# Mutating a minibinder against secretoglobin family 1D member 2

The starting design is a helical, 93-residue minibinder that lies against human secretoglobin family 1D member 2, mainly through its first two helices.

Target: EFCPALVSELLDFFFISEPLFKLSLAKFDAPPEAVAAKLGVKRCTDQMSLQKRSLIAEVLVKILKKCSV

Starting design: MSKLSKKEKKILKIAEELADLADELPEEAEELAEEIGEDPDLIYGILKFALISSVYDQVPELSKNPKFKKKYEKAGKNAAKAIKKYKKKKKKN

Folding the sequences together gives this model.
Amino acid sequence: EFCPALVSELLDFFFISEPLFKLSLAKFDAPPEAVAAKLGVKRCTDQMSLQKRSLIAEVLVKILKKCSV
Amino acid sequence: MSKLSKKEKKILKIAEELADLADELPEEAEELAEEIGEDPDLIYGILKFALISSVYDQVPELSKNPKFKKKYEKAGKNAAKAIKKYKKKKKKN
């Protein structure tokens, strides 16, 4: 289902390792430049504390509460 | 894929609405940046790009929508710019 899958990808983006996240993206058949851009941003957020990343992710999850599919 | 199902049309509509909400995140980004002590441009760039790129991953049919494609490209460029600025600022300290 769309909404749970979207939330799951966002949580993975912030909380799993970069190599595992890259593998998780393989199923989406996304263009390589899109994957590279996403990994580049993750490298920056991975340098933040777990608390900071959790607060960022919380804002995104609250926005996704409007998602109904 | 000549026709979209009713469910697929609903998913595309919701995906477009989420992409529009990503453009309207400045209040949440400013509040969050203050709370965690980070650059608001960096936080805004992260929030927008994370949301838009994940929607793009989940609904690849959006690549055919020029409005969404522009939003995605702009979000990526803004996030990259904010990260470069952030790295310069950290290096100076």

Binder helix 1 runs along a hydrophobic strip that includes target L55, V59, I63 and L64. Helix 2 covers target L6, F13 and V41 and meets two charged target residues, E9 and K38. Helix 4 adds contacts with target A34, V41 and C44.

Every structure and effect on binding here is a prediction model's presumably reasonable guess, not a measurement. Each trial mutates the best binder so far, called the reference.

## Trial 1: I11→Y, I46→H, S53→I, D57→F

Binder I11 touches target F2, and I46 touches target F14 and T45. Binder S53 grazes target K38, with which D57 forms a salt bridge. The mutant ranks far worse. It has no reliable pose, so contacts cannot identify the cause.

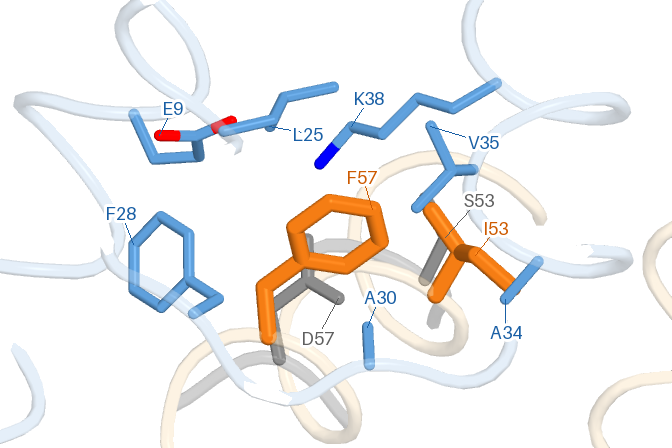
D57→F and S53→I near target E9, F28 and K38, with old side chains gray, new ones orange and target residues blue. Dashes in these pictures mark polar contacts in a single prediction; the text goes by what most predictions agree on, which may be fewer bonds.

## Trial 2: I14→L, F49→A, S54→D, Q58→L

Binder I14 meets target V69, F49 covers target A37, K38 and V41, and both S54 and Q58 hydrogen-bond to target E9. These mutations are predicted to diminish binding sharply. A49 loses the ring's contacts, while D54 pairs with target K38 but sits beside the like-charged E9. Lost packing and repulsion may both contribute.

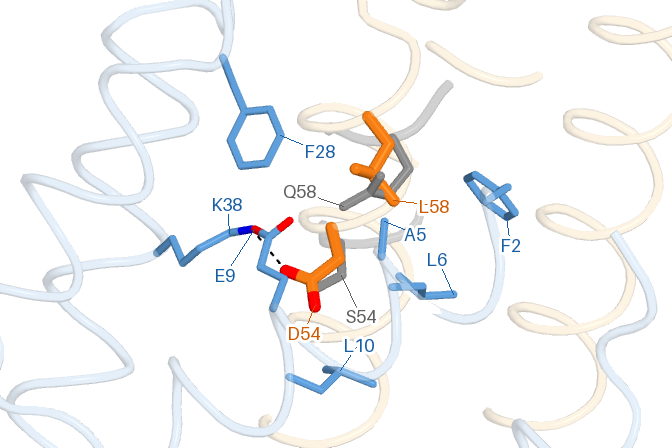
Q58→L and S54→D beside target L6, E9, F28 and K38.

## Trial 3: S63→Q, G76→A

Neither binder residue touches the target steadily. Predicted binding stays about the same. Q63 brushes target D29 and A30, and A76 brushes target A37, probably too lightly to matter.

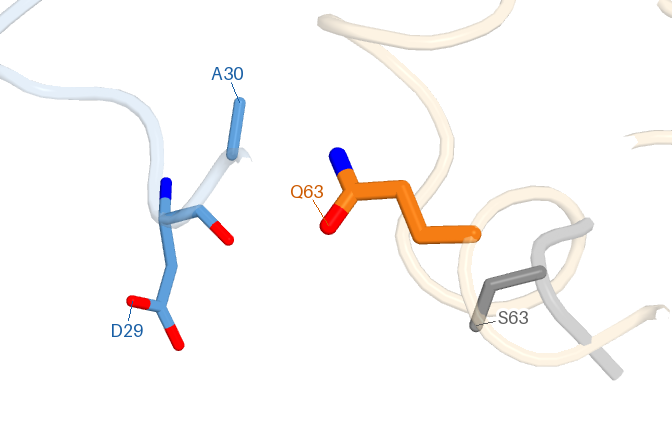
S63→Q near target D29 and A30.

## Trial 4: K10→Q, I11→M, I36→L, I83→V

Binder K10 and I11 touch target V69 and F2, respectively. I36 rests on target K52, L55 and I56, and I83 on target V41 and C44. The variant ranks level with the reference. M11 and L36 keep the same partners, suggesting that similar hydrophobic side chains can substitute here. Q10 only grazes its partner, and V83 loses target V41.

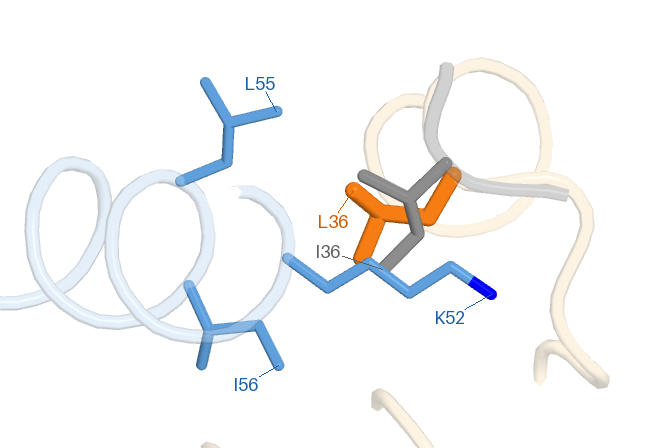
I36→L against target K52, L55 and I56.

## Trial 5: I11→W, L47→W, S53→D, Q58→F

Binder I11 touches target F2, L47 meets target I56, V59 and L60, S53 grazes target K38, and Q58 hydrogen-bonds to target E9. The set is expected neither to help nor to hurt. Both tryptophans keep the old partners, D53 forms a salt bridge with target K38, and F58 gives up the hydrogen bond. Gains and losses may cancel.

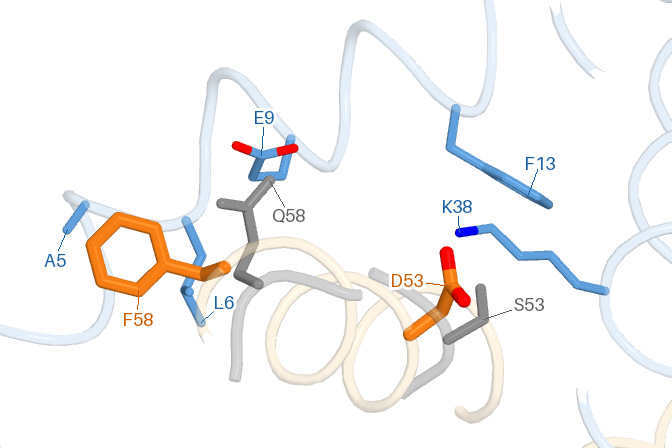
Q58→F and S53→D near target L6, E9 and K38, with the old binder overlaid on the new pose.

## Trial 6: A50→L, V55→P

In binder helix 2, A50 touches target F13 and V55 touches target L6. The mutant is a slightly better predicted binder and becomes the reference. L50 reaches target L10, F13, F14, K38 and L60, while P55 meets target F2 and L6. Leucine plausibly fills hydrophobic space that alanine leaves empty, although its effect cannot be separated from the proline's.

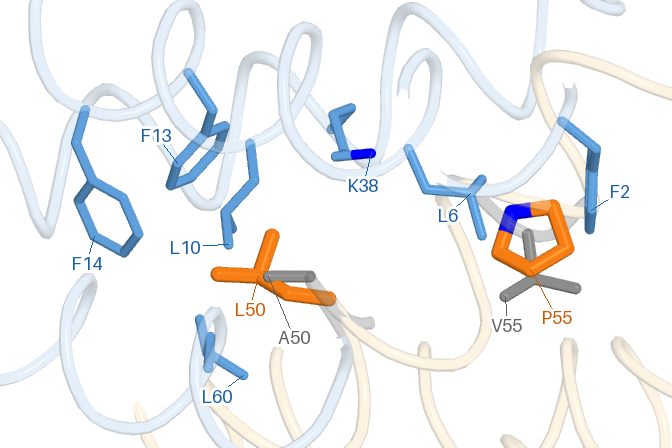
A50→L and V55→P among target F2, L6, F13, F14 and L60.

## Trial 7: P26→R, L51→I, S63→Q, G76→A

Of these binder residues, only L51 has steady partners: target L60, I63 and L64. Together the mutations are predicted to boost binding, and all four carry forward. I51 keeps target L60 and I63, Q63 meets target P31, and A76 brushes target A37. R26 makes no steady contact, but replacing proline may stabilize helix 1. No single mutation can take the credit.

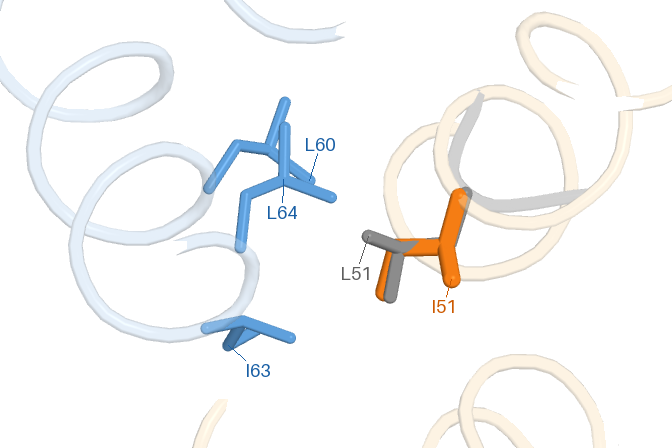
L51→I beside target L60, I63 and L64.

## Trial 8: L32→I, D57→N

Binder L32 lies on target L55, I56 and V59. D57 pairs with target K38 but lies close to target E9. The ranking hardly moves. I32 retains only target V59, and N57 only target A30. Removing the charge sacrifices an attraction and relieves a repulsion, which may offset each other.

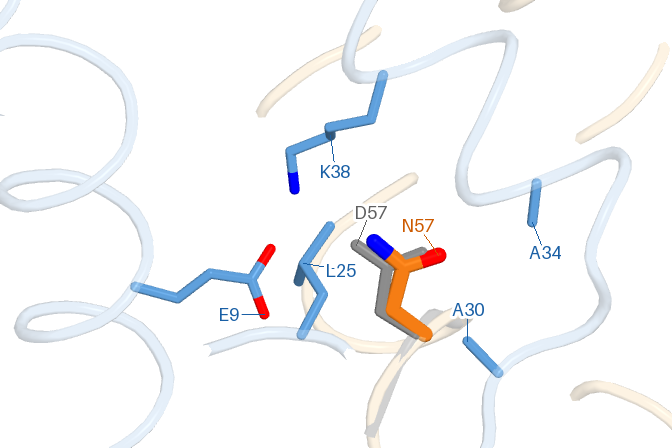
D57→N near target E9, A30 and K38.

## Trial 9: I51→L, S54→F

Binder I51 contacts target L60 and I63, while S54 hydrogen-bonds to target E9 and K38. This variant is predicted to bind about as tightly as the reference. L51 keeps the same partners, and F54 lies against target E9, L10, F13 and K38. Added packing may compensate for the lost hydrogen bonds.

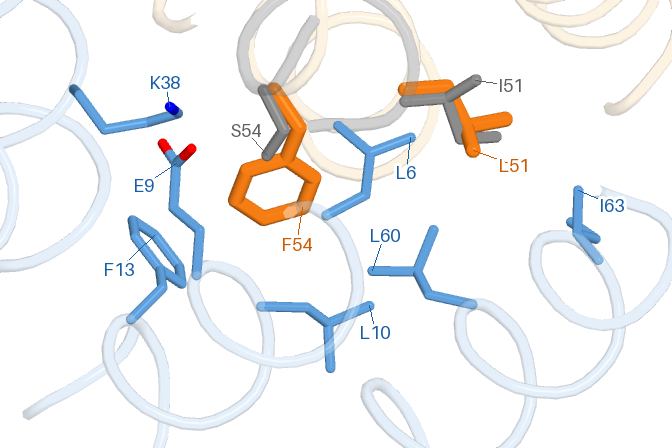
S54→F and I51→L with target E9, F13, K38, L60 and I63.

## Trial 10: E35→L, Y56→D

Binder E35 grazes target L55, and Y56 rests on target A34. The result is a far poorer predicted binder, which cannot be placed reliably on the target. Replacing an aromatic ring with a carboxylate beside binder D57 may be unfavorable, but there are no contacts to confirm this.

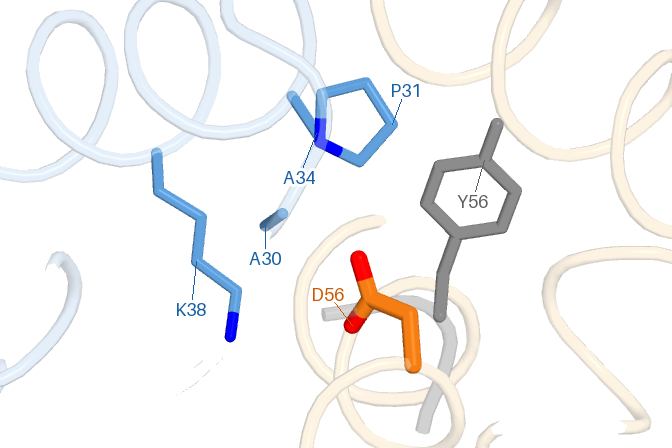
Y56→D near target P31, A34 and K38.

## Trial 11: D20→E, F49→Y, P55→V, Y72→F

Binder D20 has no steady partner. F49 covers target A37, K38 and V41, P55 meets target F2 and L6, and Y72 meets target A34. Expected binding is essentially unchanged. Y49 keeps target K38 and V41 and hydrogen-bonds to that lysine's backbone, V55 keeps target L6, and F72 keeps target A34. Either aromatic ring seems adequate at binder positions 49 and 72.

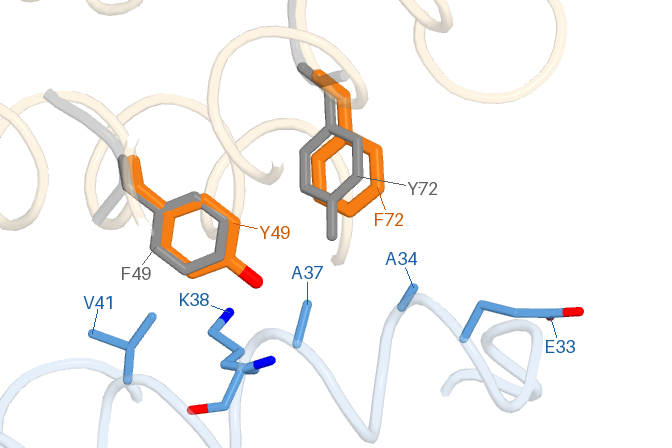
F49→Y and Y72→F against target A34, A37, K38 and V41.

## Trial 12: I14→L, Q58→L

Binder I14 touches target C67 and V69, while Q58 hydrogen-bonds to target E9 and the backbone of target A5. The mutant ranks about the same. L14 now meets target F2 and C67, and L58 meets target F2, A5, L6 and F28. Hydrophobic packing apparently stands in for glutamine's hydrogen bonds.

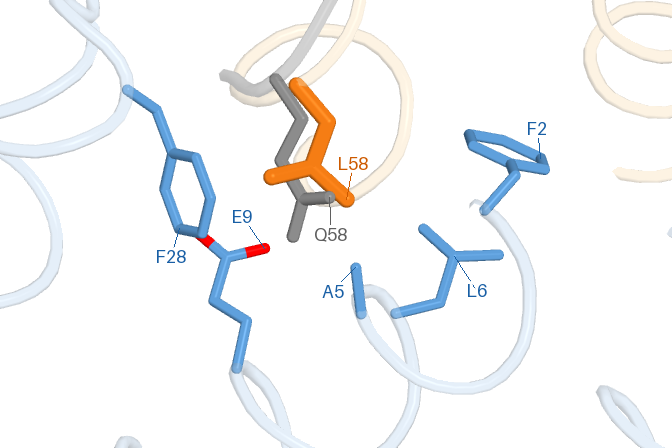
Q58→L among target F2, A5, L6, E9 and F28.

## Trial 13: L50→F, S53→D

Binder L50 sits among target F13, F14, K38 and L60, and S53 hydrogen-bonds to target K38. The pair is expected to hurt binding. F50 gains target L10 but loses F14, while D53 forms a salt bridge with target K38 close to target E9. The ring may fit less well than leucine. Repulsion could also contribute, although D53 is tolerated in trial 5's combination.

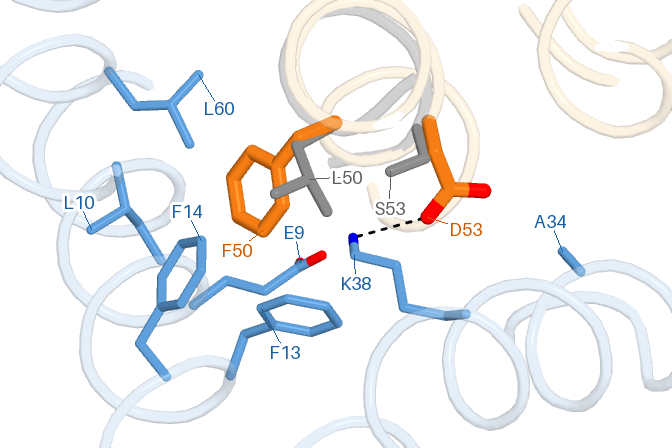
L50→F and S53→D near target E9, F13, F14 and K38.

## Trial 14: I43→F, L47→V, D57→M, A79→Y

Binder I43 grazes target M48 and I56, and A79 grazes target V41. L47 touches target L60, and D57 pairs with target K38. Little changes in predicted binding. F43 meets target L55 and I56, V47 target V59, and Y79 target V41. M57 spreads over target L25, A30, A34, V35 and K38, perhaps making up for the lost salt bridge.

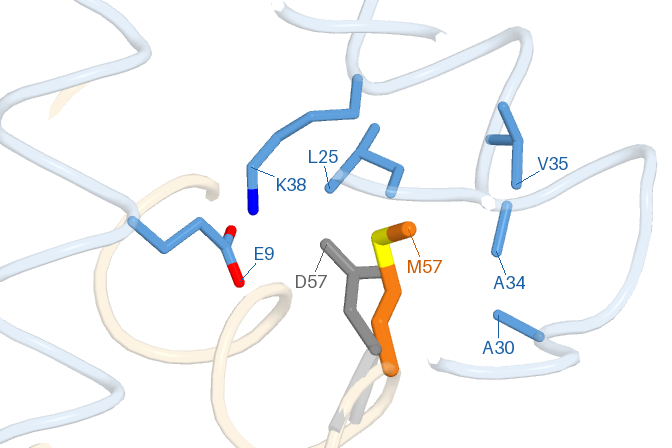
D57→M beside target L25, A30, V35 and K38.

## Trial 15: L32→V, S54→K

Binder L32 contacts target L55, I56 and V59, and S54 links target E9 and K38 through hydrogen bonds. The mutant is predicted to bind more weakly. V32 loses target I56, and K54 forms a salt bridge with target E9 but no longer bonds to K38. Trial 8 tolerates reduced packing at position 32, so suspicion falls on the lysine, which may suit only half of this charged pair.

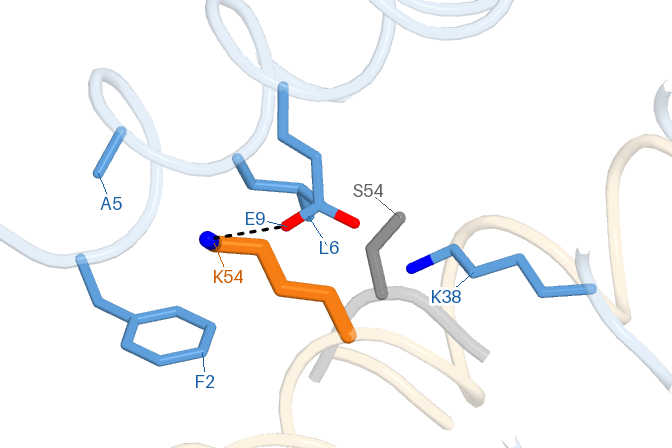
S54→K near target L6, E9 and K38.

## Trial 16: F49→A, L50→A, I51→L, Y72→A

Binder F49, L50 and I51 span a surface including target V41, F13, F14, L60 and I63, while Y72 touches target A34. This combination ranks far worse. A49 and A72 have no steady partners, and A50 keeps only target L60, although L51 stays engaged. Losing so much hydrophobic packing is the likely cause.

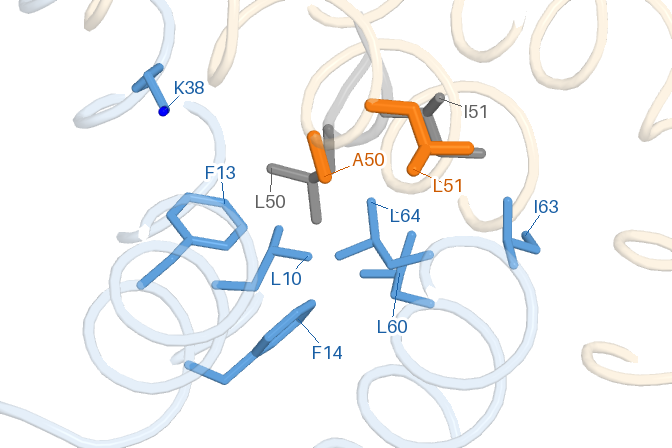
L50→A and I51→L with target F13, F14, L60 and I63.

## Trial 17: N78→E, K91→A

Both residues belong to binder helix 4 and lack steady target contacts. The variant is predicted to bind more tightly and becomes the reference. Neither new residue gains a partner, so contacts do not explain the result. Helix stability or overall charge may play a part.

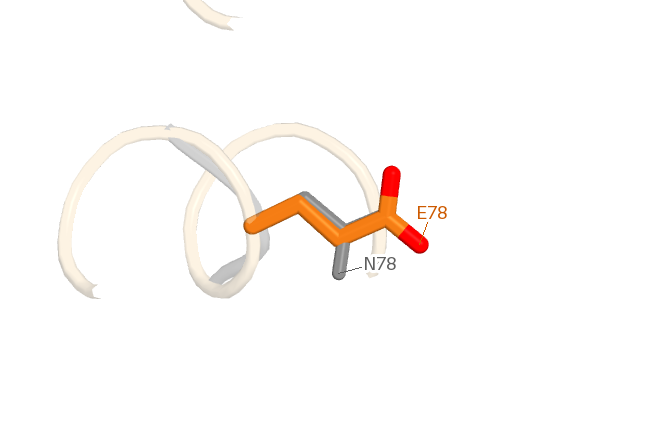
N78→E, with no target residue close enough to draw.

## Trial 18: K10→F, L18→I, Y56→M, D57→M

Binder K10, L18 and Y56 touch target V69, L64 and A34, respectively, and D57 pairs with target K38. The mutant is a comparable predicted binder. F10 keeps its partner, I18 makes only glancing contacts, and M56 has no steady one. M57 meets target L25, A30, V35 and K38, possibly balancing those losses.

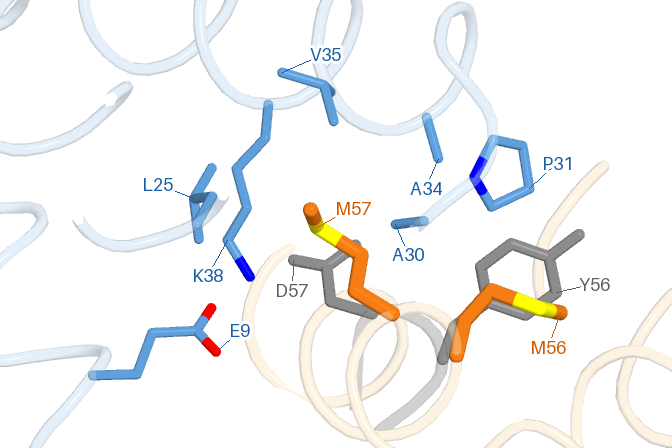
D57→M and Y56→M near target L25, A30, A34 and K38.

## Trial 19: K7→F, L21→Q, I36→D, D57→Y

Binder K7 touches target V69, L21 touches target I63, I36 covers target K52, L55 and I56, and D57 pairs with target K38. These mutations are predicted to diminish binding. F7 loses its contact, Q21 keeps its own, and Y57 hydrogen-bonds to target E9. D36 forms a salt bridge with target K52 but leaves L55 and I56, a plausible cost that this trial does not isolate.

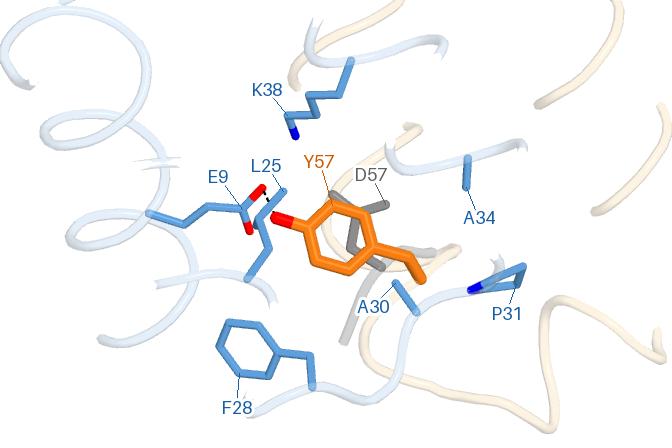
D57→Y among target E9, L25, F28 and K38.

## The final design

The best design comes from trial 17 and ranks far better than the start. It carries P26→R, A50→L, L51→I, V55→P, S63→Q, G76→A, N78→E and K91→A.

Final design: MSKLSKKEKKILKIAEELADLADELREEAEELAEEIGEDPDLIYGILKFLIISSPYDQVPELQKNPKFKKKYEKAAKEAAKAIKKYKKKKAKN

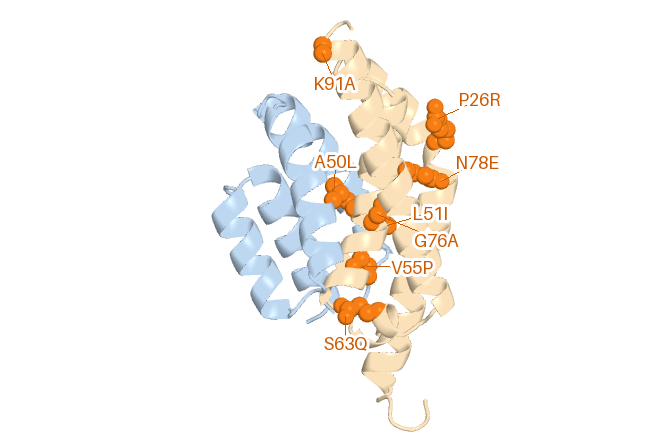
The final complex, with the target pale blue, the binder pale orange and side chains that differ from the start as orange spheres.

## What this target wants from a binder

The predictions favor a hydrophobic center on binder helix 2: an aromatic ring at 49 against target K38 and V41, leucine at 50 against target F13, F14 and L60, and isoleucine or leucine at 51 against target L60 and I63. Aliphatic side chains at binder 32 and 36 extend this surface over target L55, I56 and V59.

Near target E9 and K38, serines at binder 53 and 54 supply hydrogen bonds, though packing can apparently replace some polar contacts. Binder 54 tolerates phenylalanine, 57 asparagine or methionine, and 58 leucine. Away from the interface, the favored combinations place helix-friendly residues at binder 26, 78 and 91.

The predictions disfavor designs with alanine at binder 49, alanine or phenylalanine at 50, either charge at 54, aspartate at 36 or 56, or an aromatic ring at 57. Each of these appears alongside other mutations, so individual blame remains an inference. Several poorer predicted binders gain a salt bridge, so weigh any added charge against its neighbors and the packing it replaces.